How can a small protein grip a surface that mixes charged side chains, hydrophobic patches and the exposed edge of a strand? This site on bacterial L-lysine cyclodeaminase presents all three to a 92-residue minibinder. The structures here are computed rather than measured, so every effect on binding is a prediction too.

Target sequence: MQTKVLCQRDIKRILSVVGRDVMMDRLISEVHAGFARLGRGETDEPPPRTGFARGGDVPGVIEFMPHRASGIGVTMKTVSYSPQNFERFNLPTIVGTVSRLDDDSGSMVALADAATITAMRTGAVAAVATRLLARPGSTTLALIGAGAQAVTQAHALSRVLPLERILISDIKAEHAESFAGRVAFLELPVEVTDAATAMATADVLCTVTSVPVGGGPVVPAEPRQAHLHVNGIGADEQGKTELPKALLDDAFICVDHPGQARAEGEFQQLPDRELGPSLADLCAAPEIAAPHPERLSVFDSTGSAFADHIALDVLLGFADELGLGHKMSIESTPEDVLDPYSL

Starting binder: GILEKIVLEADDAEELKKLLREVRKENPDITEEDIQDLTDYVKNFGLPPGDEFESGNAVKSEDGKTVTIYKFKLTRKNGKLVLNIEATEKKK

Predicted starting complex, target first:
């Protein structure tokens, strides 16, 4: 019984051969198709994630994000959000692993690095939402927050919109100023702005900040384009929000995970409001989105283990095609299954 | 299609490393990292009888139209490390 391991080098080799655009396009396509199946009731609903907040000198959360696809497997992402990682350890803010358990035996058939897959699938999910909700001819993307997630947001959105420029804002000027180099492969002009200018100018705006609990909003509610589409990416734990309530009050709101939205998303600010359609609902019935291209819309993203399941399938598919990854025995196969010491 | 099959036999990880470096002279797409993965597995886990380890590499041609795929399969038979290397070519 072997486990396929996809480490950092395996991911790098996949990206080198496949190309980041092909990988992102595949992720966007498979996320769209998968969420449509979810919206039609053709796959299991992901349960809400769980985890542990850490206190003291190392703040942040460690989370467990499961999804079962009956007849295929259980996908588990074990991931941490560790806001001091860059300063203290020169590590990404988001680190972790994603595994696949066989649905028949429960044995671990895959284990992969989660850092790149999380960034890419988070961008891909936002791109699916944006393709359904934003004005189709949108050319100006604004990003609030210039960290690692901003790179894959810009990448994914460039695949579904005819973008002509990017506005970037970060309270840390160095991060905003370095962003153009990190997305140079997009071949789009990048302009550093403040949040108010970005809000006033954008057709599509993503909030991807590390704002602490209680530290939002990160943009004003006005002025803005009437047709603005907002991807709220950074709201992902209790008390953490990025968007002004006045903006949400005026918006058509789509959530990625109905079971998480009230506890961890921007919907925390709207306790008396009924949840609107989920991303799965919109993917299954695109006509629900049809009246919104000239109306303010918000995608309230908390992060869905279903998207991690899809992204792992995409990575494993490419790895299998390319003969990449490391297969090794991790789990015990006792000589006598009734004797745990018969190794 | 299949371009090449190579079988190497070695007594230990150090001999395997030397043999792989010789193979690399005629197969430069096999990297030092590929060699280190294979030999590190033996050093760290021993590769007892019945155990096996697989790895690989994929390299795009200069014109981008084909991919050469290298599959490595490492086992232990009759006390010796046995490494099978298979190179194939696919259109991209």

The binder's second helix faces target Arg9 and Arg13, while its second strand pairs with the target's backbone at Lys327. Each design changes the template, meaning the best binder so far.

## Glu54 to Leu

Binder Glu54 rests against target Lys327, and their backbones share a hydrogen bond. What happens with leucine here?

The design is inferior by the score and is set aside. Both Lys327 contacts survive and binder Lys60 gains a bond to the backbone of target Ser16, but binder Glu52 and Ser55 lose their packing against the target. A hydrophobic side chain may unsettle this stretch of strand.

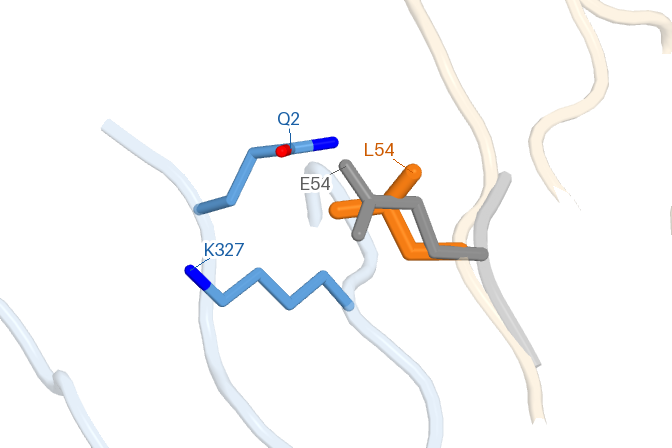
Glu54 to Leu beside target Gln2 and Lys327, with the old side chain gray, the new one orange and target residues blue. Dashes in these pictures mark polar contacts in a single prediction; a bond that most other predictions lack is treated as absent in the text.

## Lys60 to His

Binder Lys60, on the second strand, only grazes target Ser16 and Val17. How does histidine compare?

By the score it is inferior, so lysine stays. Histidine bonds to the Ser16 backbone and leans on Val17, but binder Ala58 loses contact with target Leu322, which may outweigh those gains.

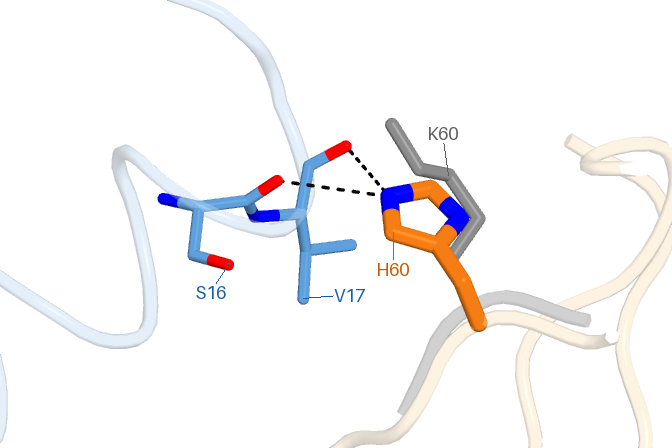
Lys60 to His near target Ser16 and Val17.

## Ile69 to Val

On the binder's third strand, Ile69 lies against target Leu322. What does shortening it to valine do?

The result is inferior by the score, and the template stands. Valine still reaches Leu322, but with one carbon fewer it probably fills the space less well.

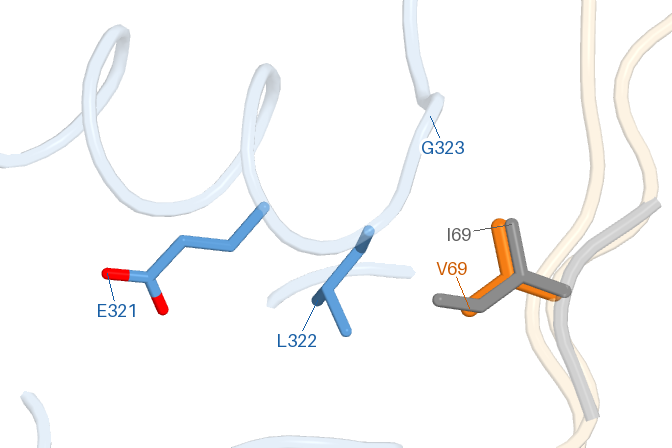
Ile69 to Val beside target Glu321, Leu322 and Gly323.

## Glu33 to Asp

Glu33, in the binder's second helix, sits against target Arg9. Does a shorter acid make a difference?

Aspartate is superior by the score and enters the template. It touches Arg9 just as glutamate does, so the contacts alone do not explain the gain.

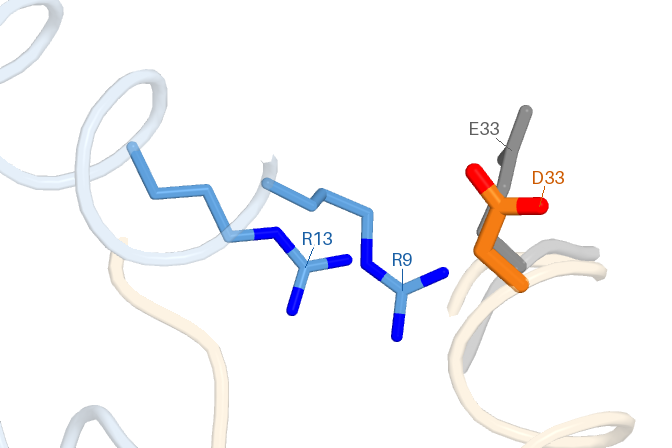
Glu33 to Asp near target Arg9 and Arg13.

## Asp34 to Met and Tyr41 to Val

In the same binder helix, Asp34 forms a salt bridge with target Arg13, and Tyr41 rests on target Met328. What if they become methionine and valine?

This design is far inferior by the score, and neither change is kept. Neither new residue holds a lasting target contact. Binder Asp51 and Gly56 also lose hydrogen bonds to target Ser329 and Arg13, although binder Ser55 gains one to target His326. Lost charge pairing, lost aromatic packing or both could be responsible.

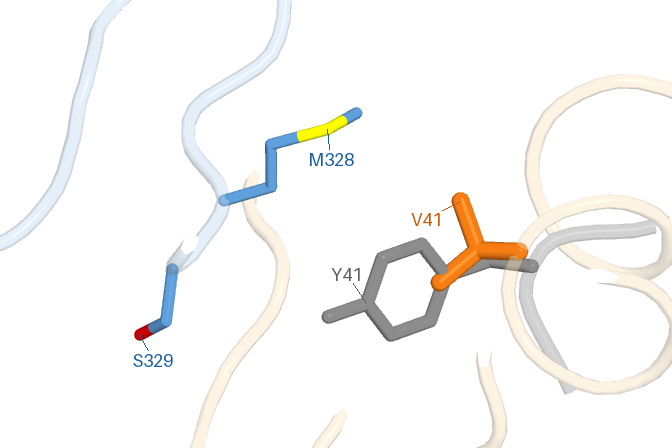
Tyr41 to Val near target Met328 and Ser329.

## Asp37 to Ser and Glu54 to Asp

Binder Asp37, also in that helix, pairs its charge with target Arg9 and both touches and hydrogen-bonds to target His326. How does serine fare there, together with aspartate in place of Glu54 opposite target Lys327?

The pair is far inferior by the score and is dropped. The binder can no longer be placed reliably on the target. Removing a salt bridge and shortening the strand residue are both plausible causes.

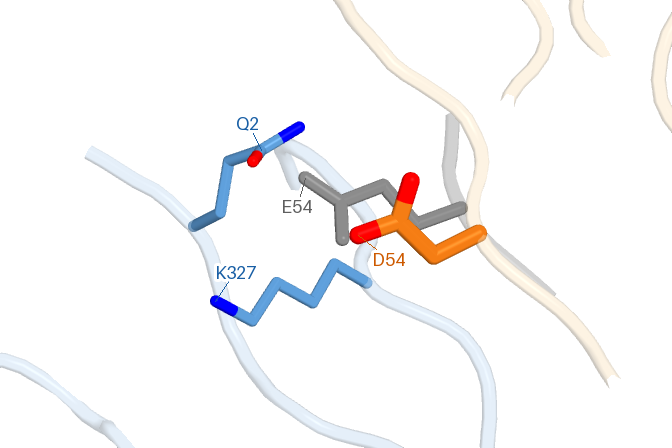
Glu54 to Asp with target Gln2 and Lys327.

## Glu54 to Gln

Does binder Glu54 need its charge to lie against target Lys327, or will glutamine serve?

The two are about level by the score, and the template keeps glutamate. Glutamine preserves both Lys327 contacts and adds a hydrogen bond to target Gln2, while binder Glu52 stops packing there. Length and polarity seem to matter more than charge.

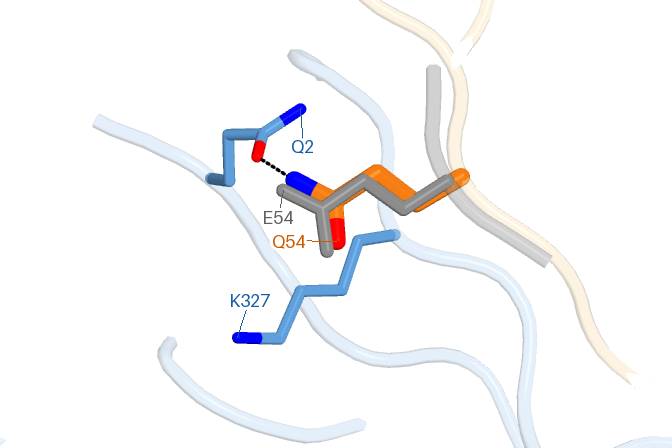
Glu54 to Gln beside target Gln2 and Lys327.

## Glu26 to Lys

Glu26, in the binder's first helix, has no persistent contact with the target. What follows from reversing its charge?

The design is essentially unchanged by the score and is not adopted. Lysine finds no target partner either, which probably explains the tolerance.

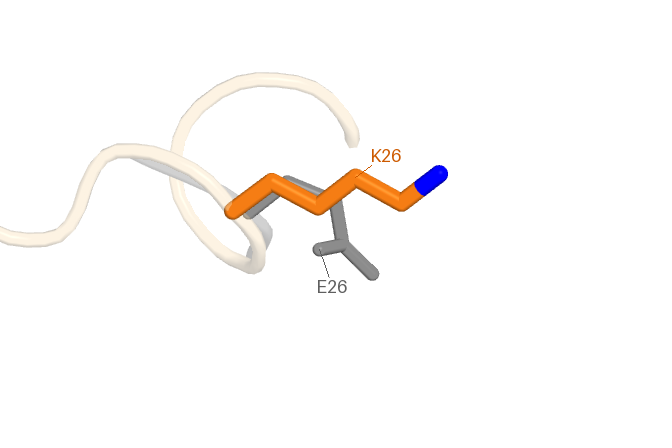
Glu26 to Lys, with no target residue close enough to draw.

## Val67 to Trp

Val67, on the binder's third strand, meets target Val17. How does a large aromatic ring do in its place?

Tryptophan is inferior by the score, so valine remains. The ring reaches both Val17 and target Leu322, and binder Lys90 gains a salt bridge to target Glu321, yet binder Asn57 no longer lies against target Arg13. The bulk may shift the neighboring strand.

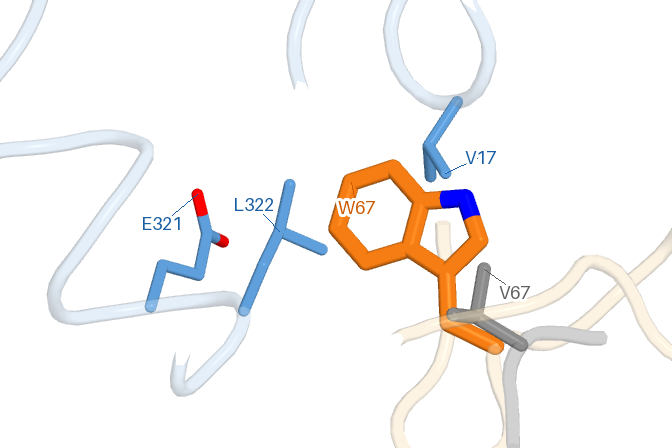
Val67 to Trp near target Val17, Glu321 and Leu322.

## Asp33 to Arg and Ala58 to Ser

Binder Asp33 touches target Arg9, while Ala58, on the second strand, nestles against target Leu322 and Leu324. What comes of arginine at the first position and serine at the second?

By the score the combination is far inferior, and it is discarded. No dependable binding arrangement emerges. Arginine could repel Arg9, and a hydroxyl could sit poorly among leucines, but this design cannot separate the two.

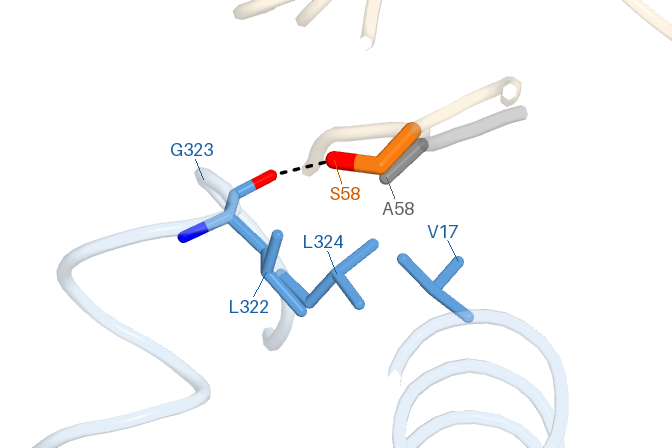
Ala58 to Ser with target Val17, Leu322, Gly323 and Leu324.

## Asn57 to Leu

Asn57, on the binder's second strand, lies along target Arg13 and hydrogen-bonds to it. Can leucine, similar in size, stand in?

It is far inferior by the score, and asparagine stays. Leucine keeps the packing but cannot make the side-chain bond, and binder Thr31 loses its own bond to Arg13. That arginine appears to need polar partners.

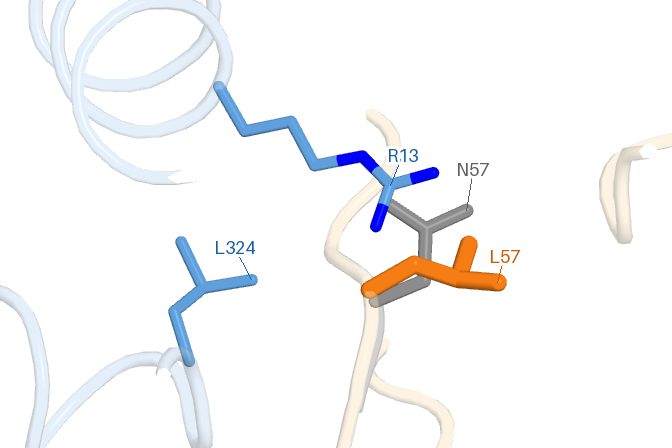
Asn57 to Leu beside target Arg13 and Leu324.

## Glu54 to Ala

Binder Glu54 meets target Lys327 through packing and a backbone bond. What if its side chain is trimmed to a methyl group?

Alanine is far inferior by the score and is rejected. The binder's placement becomes uncertain, suggesting that a longer side chain supports the strand pairing, even though alanine has the same backbone atoms.

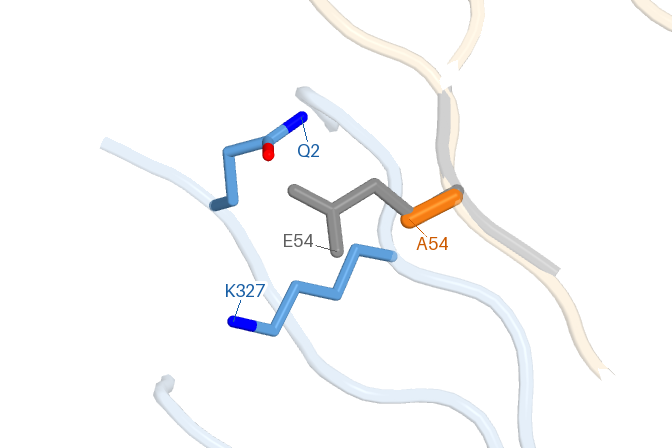
Glu54 to Ala with target Gln2 and Lys327.

## Lys92 to Met

At the binder's C-terminus, Lys92 forms a salt bridge with target Glu321 in the current template. What does uncharged methionine do here?

This design is superior by the score and becomes the template. Methionine gives up the bridge and settles on target Val17, while binder Val67 gains contact with target Leu322. Fuller hydrophobic coverage may be worth more than a salt bridge at a chain end.

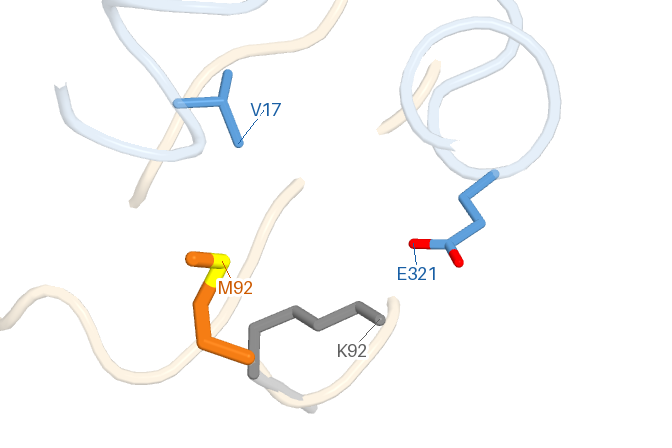
Lys92 to Met near target Val17 and Glu321.

## Ser55 to Gly

Ser55, on the binder's second strand, rests against target His326. Does removing its small side chain matter?

Glycine is inferior by the score, so serine is retained. The new residue only brushes target Gly323, Gly325 and His326, and its flexibility may also loosen the strand.

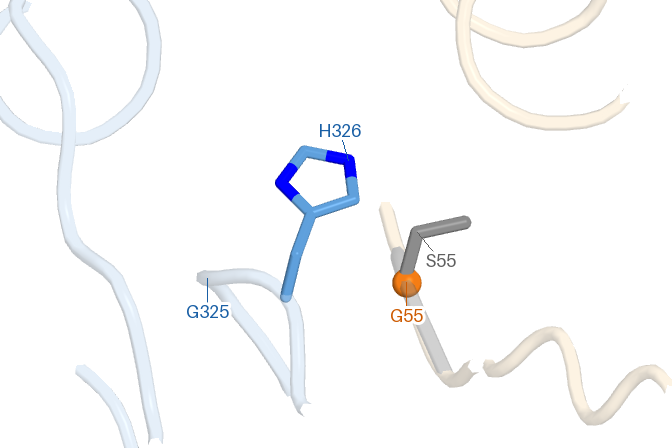
Ser55 to Gly beside target Gly325 and His326.

## Lys18 to Glu and Ala87 to Ile

Neither Lys18 in the binder's first helix nor Ala87 in its fourth strand consistently touches the target. What happens when they become glutamate and isoleucine?

Together they are superior by the score, and both join the template. Neither new residue engages the target, so contacts offer no explanation. An effect on the binder's fold or overall charge is possible, and neither change can be credited alone.

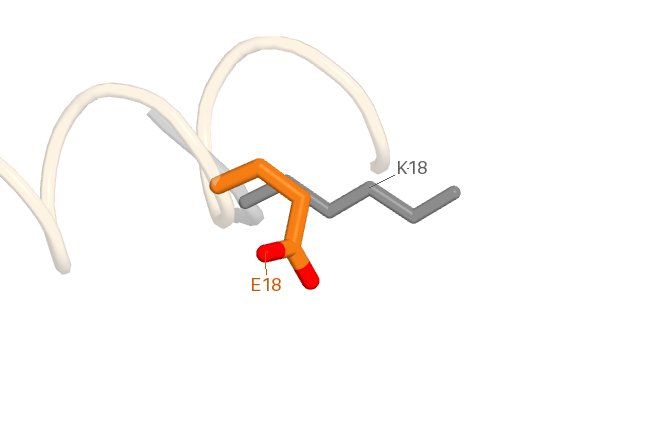
Lys18 to Glu, with no target residue near enough to show.

## Glu54 to Gln on the current template

Binder Glu54 still packs and pairs backbones with target Lys327. Does glutamine behave differently now that the template has changed?

Again the design is about level by the score, and glutamate stays. The Lys327 contacts persist and binder Glu52 loses its packing against target Gln2, this time with no added hydrogen bond. The charge again looks dispensable.

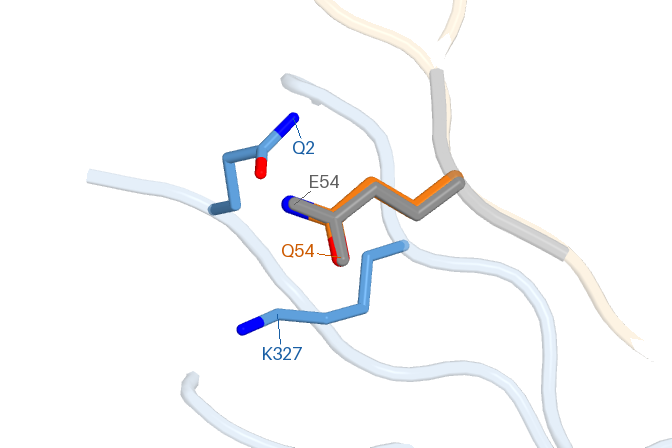
Glu54 to Gln with target Gln2 and Lys327.

## The resulting binder

The best design carries Lys18 to Glu, Glu33 to Asp, Ala87 to Ile and Lys92 to Met. It is far superior to the start by the score, and its interface is predicted with confidence.

Final binder: GILEKIVLEADDAEELKELLREVRKENPDITEDDIQDLTDYVKNFGLPPGDEFESGNAVKSEDGKTVTIYKFKLTRKNGKLVLNIEITEKKM

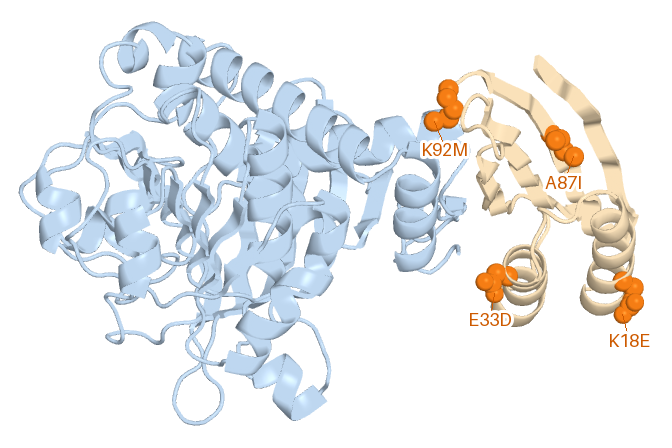
The whole final complex, with the target pale blue, the binder pale orange and side chains that differ from the start as orange spheres.

What does this target want from a binder? Around its arginines, the predictions favor short acidic and polar side chains: binder Asp33 and Asp37 for target Arg9, and binder Thr31, Asp34 and Asn57 for target Arg13. Along the target's strand, they favor a long polar residue, glutamate or glutamine, at binder position 54 opposite Lys327. Beside it, binder Ser55 meets target His326, and the rings of binder Tyr41 and Phe53 cover target Met328.

Over the target's Val17, Leu322 and Leu324, the predictions favor fitted nonpolar side chains, supplied by binder Ala58, Val67, Ile69 and Met92. They argue against stripping polar partners from the arginines, placing leucine or alanine at binder position 54, shrinking positions 55 or 69, and putting tryptophan at 67, where added contacts do not improve predicted binding.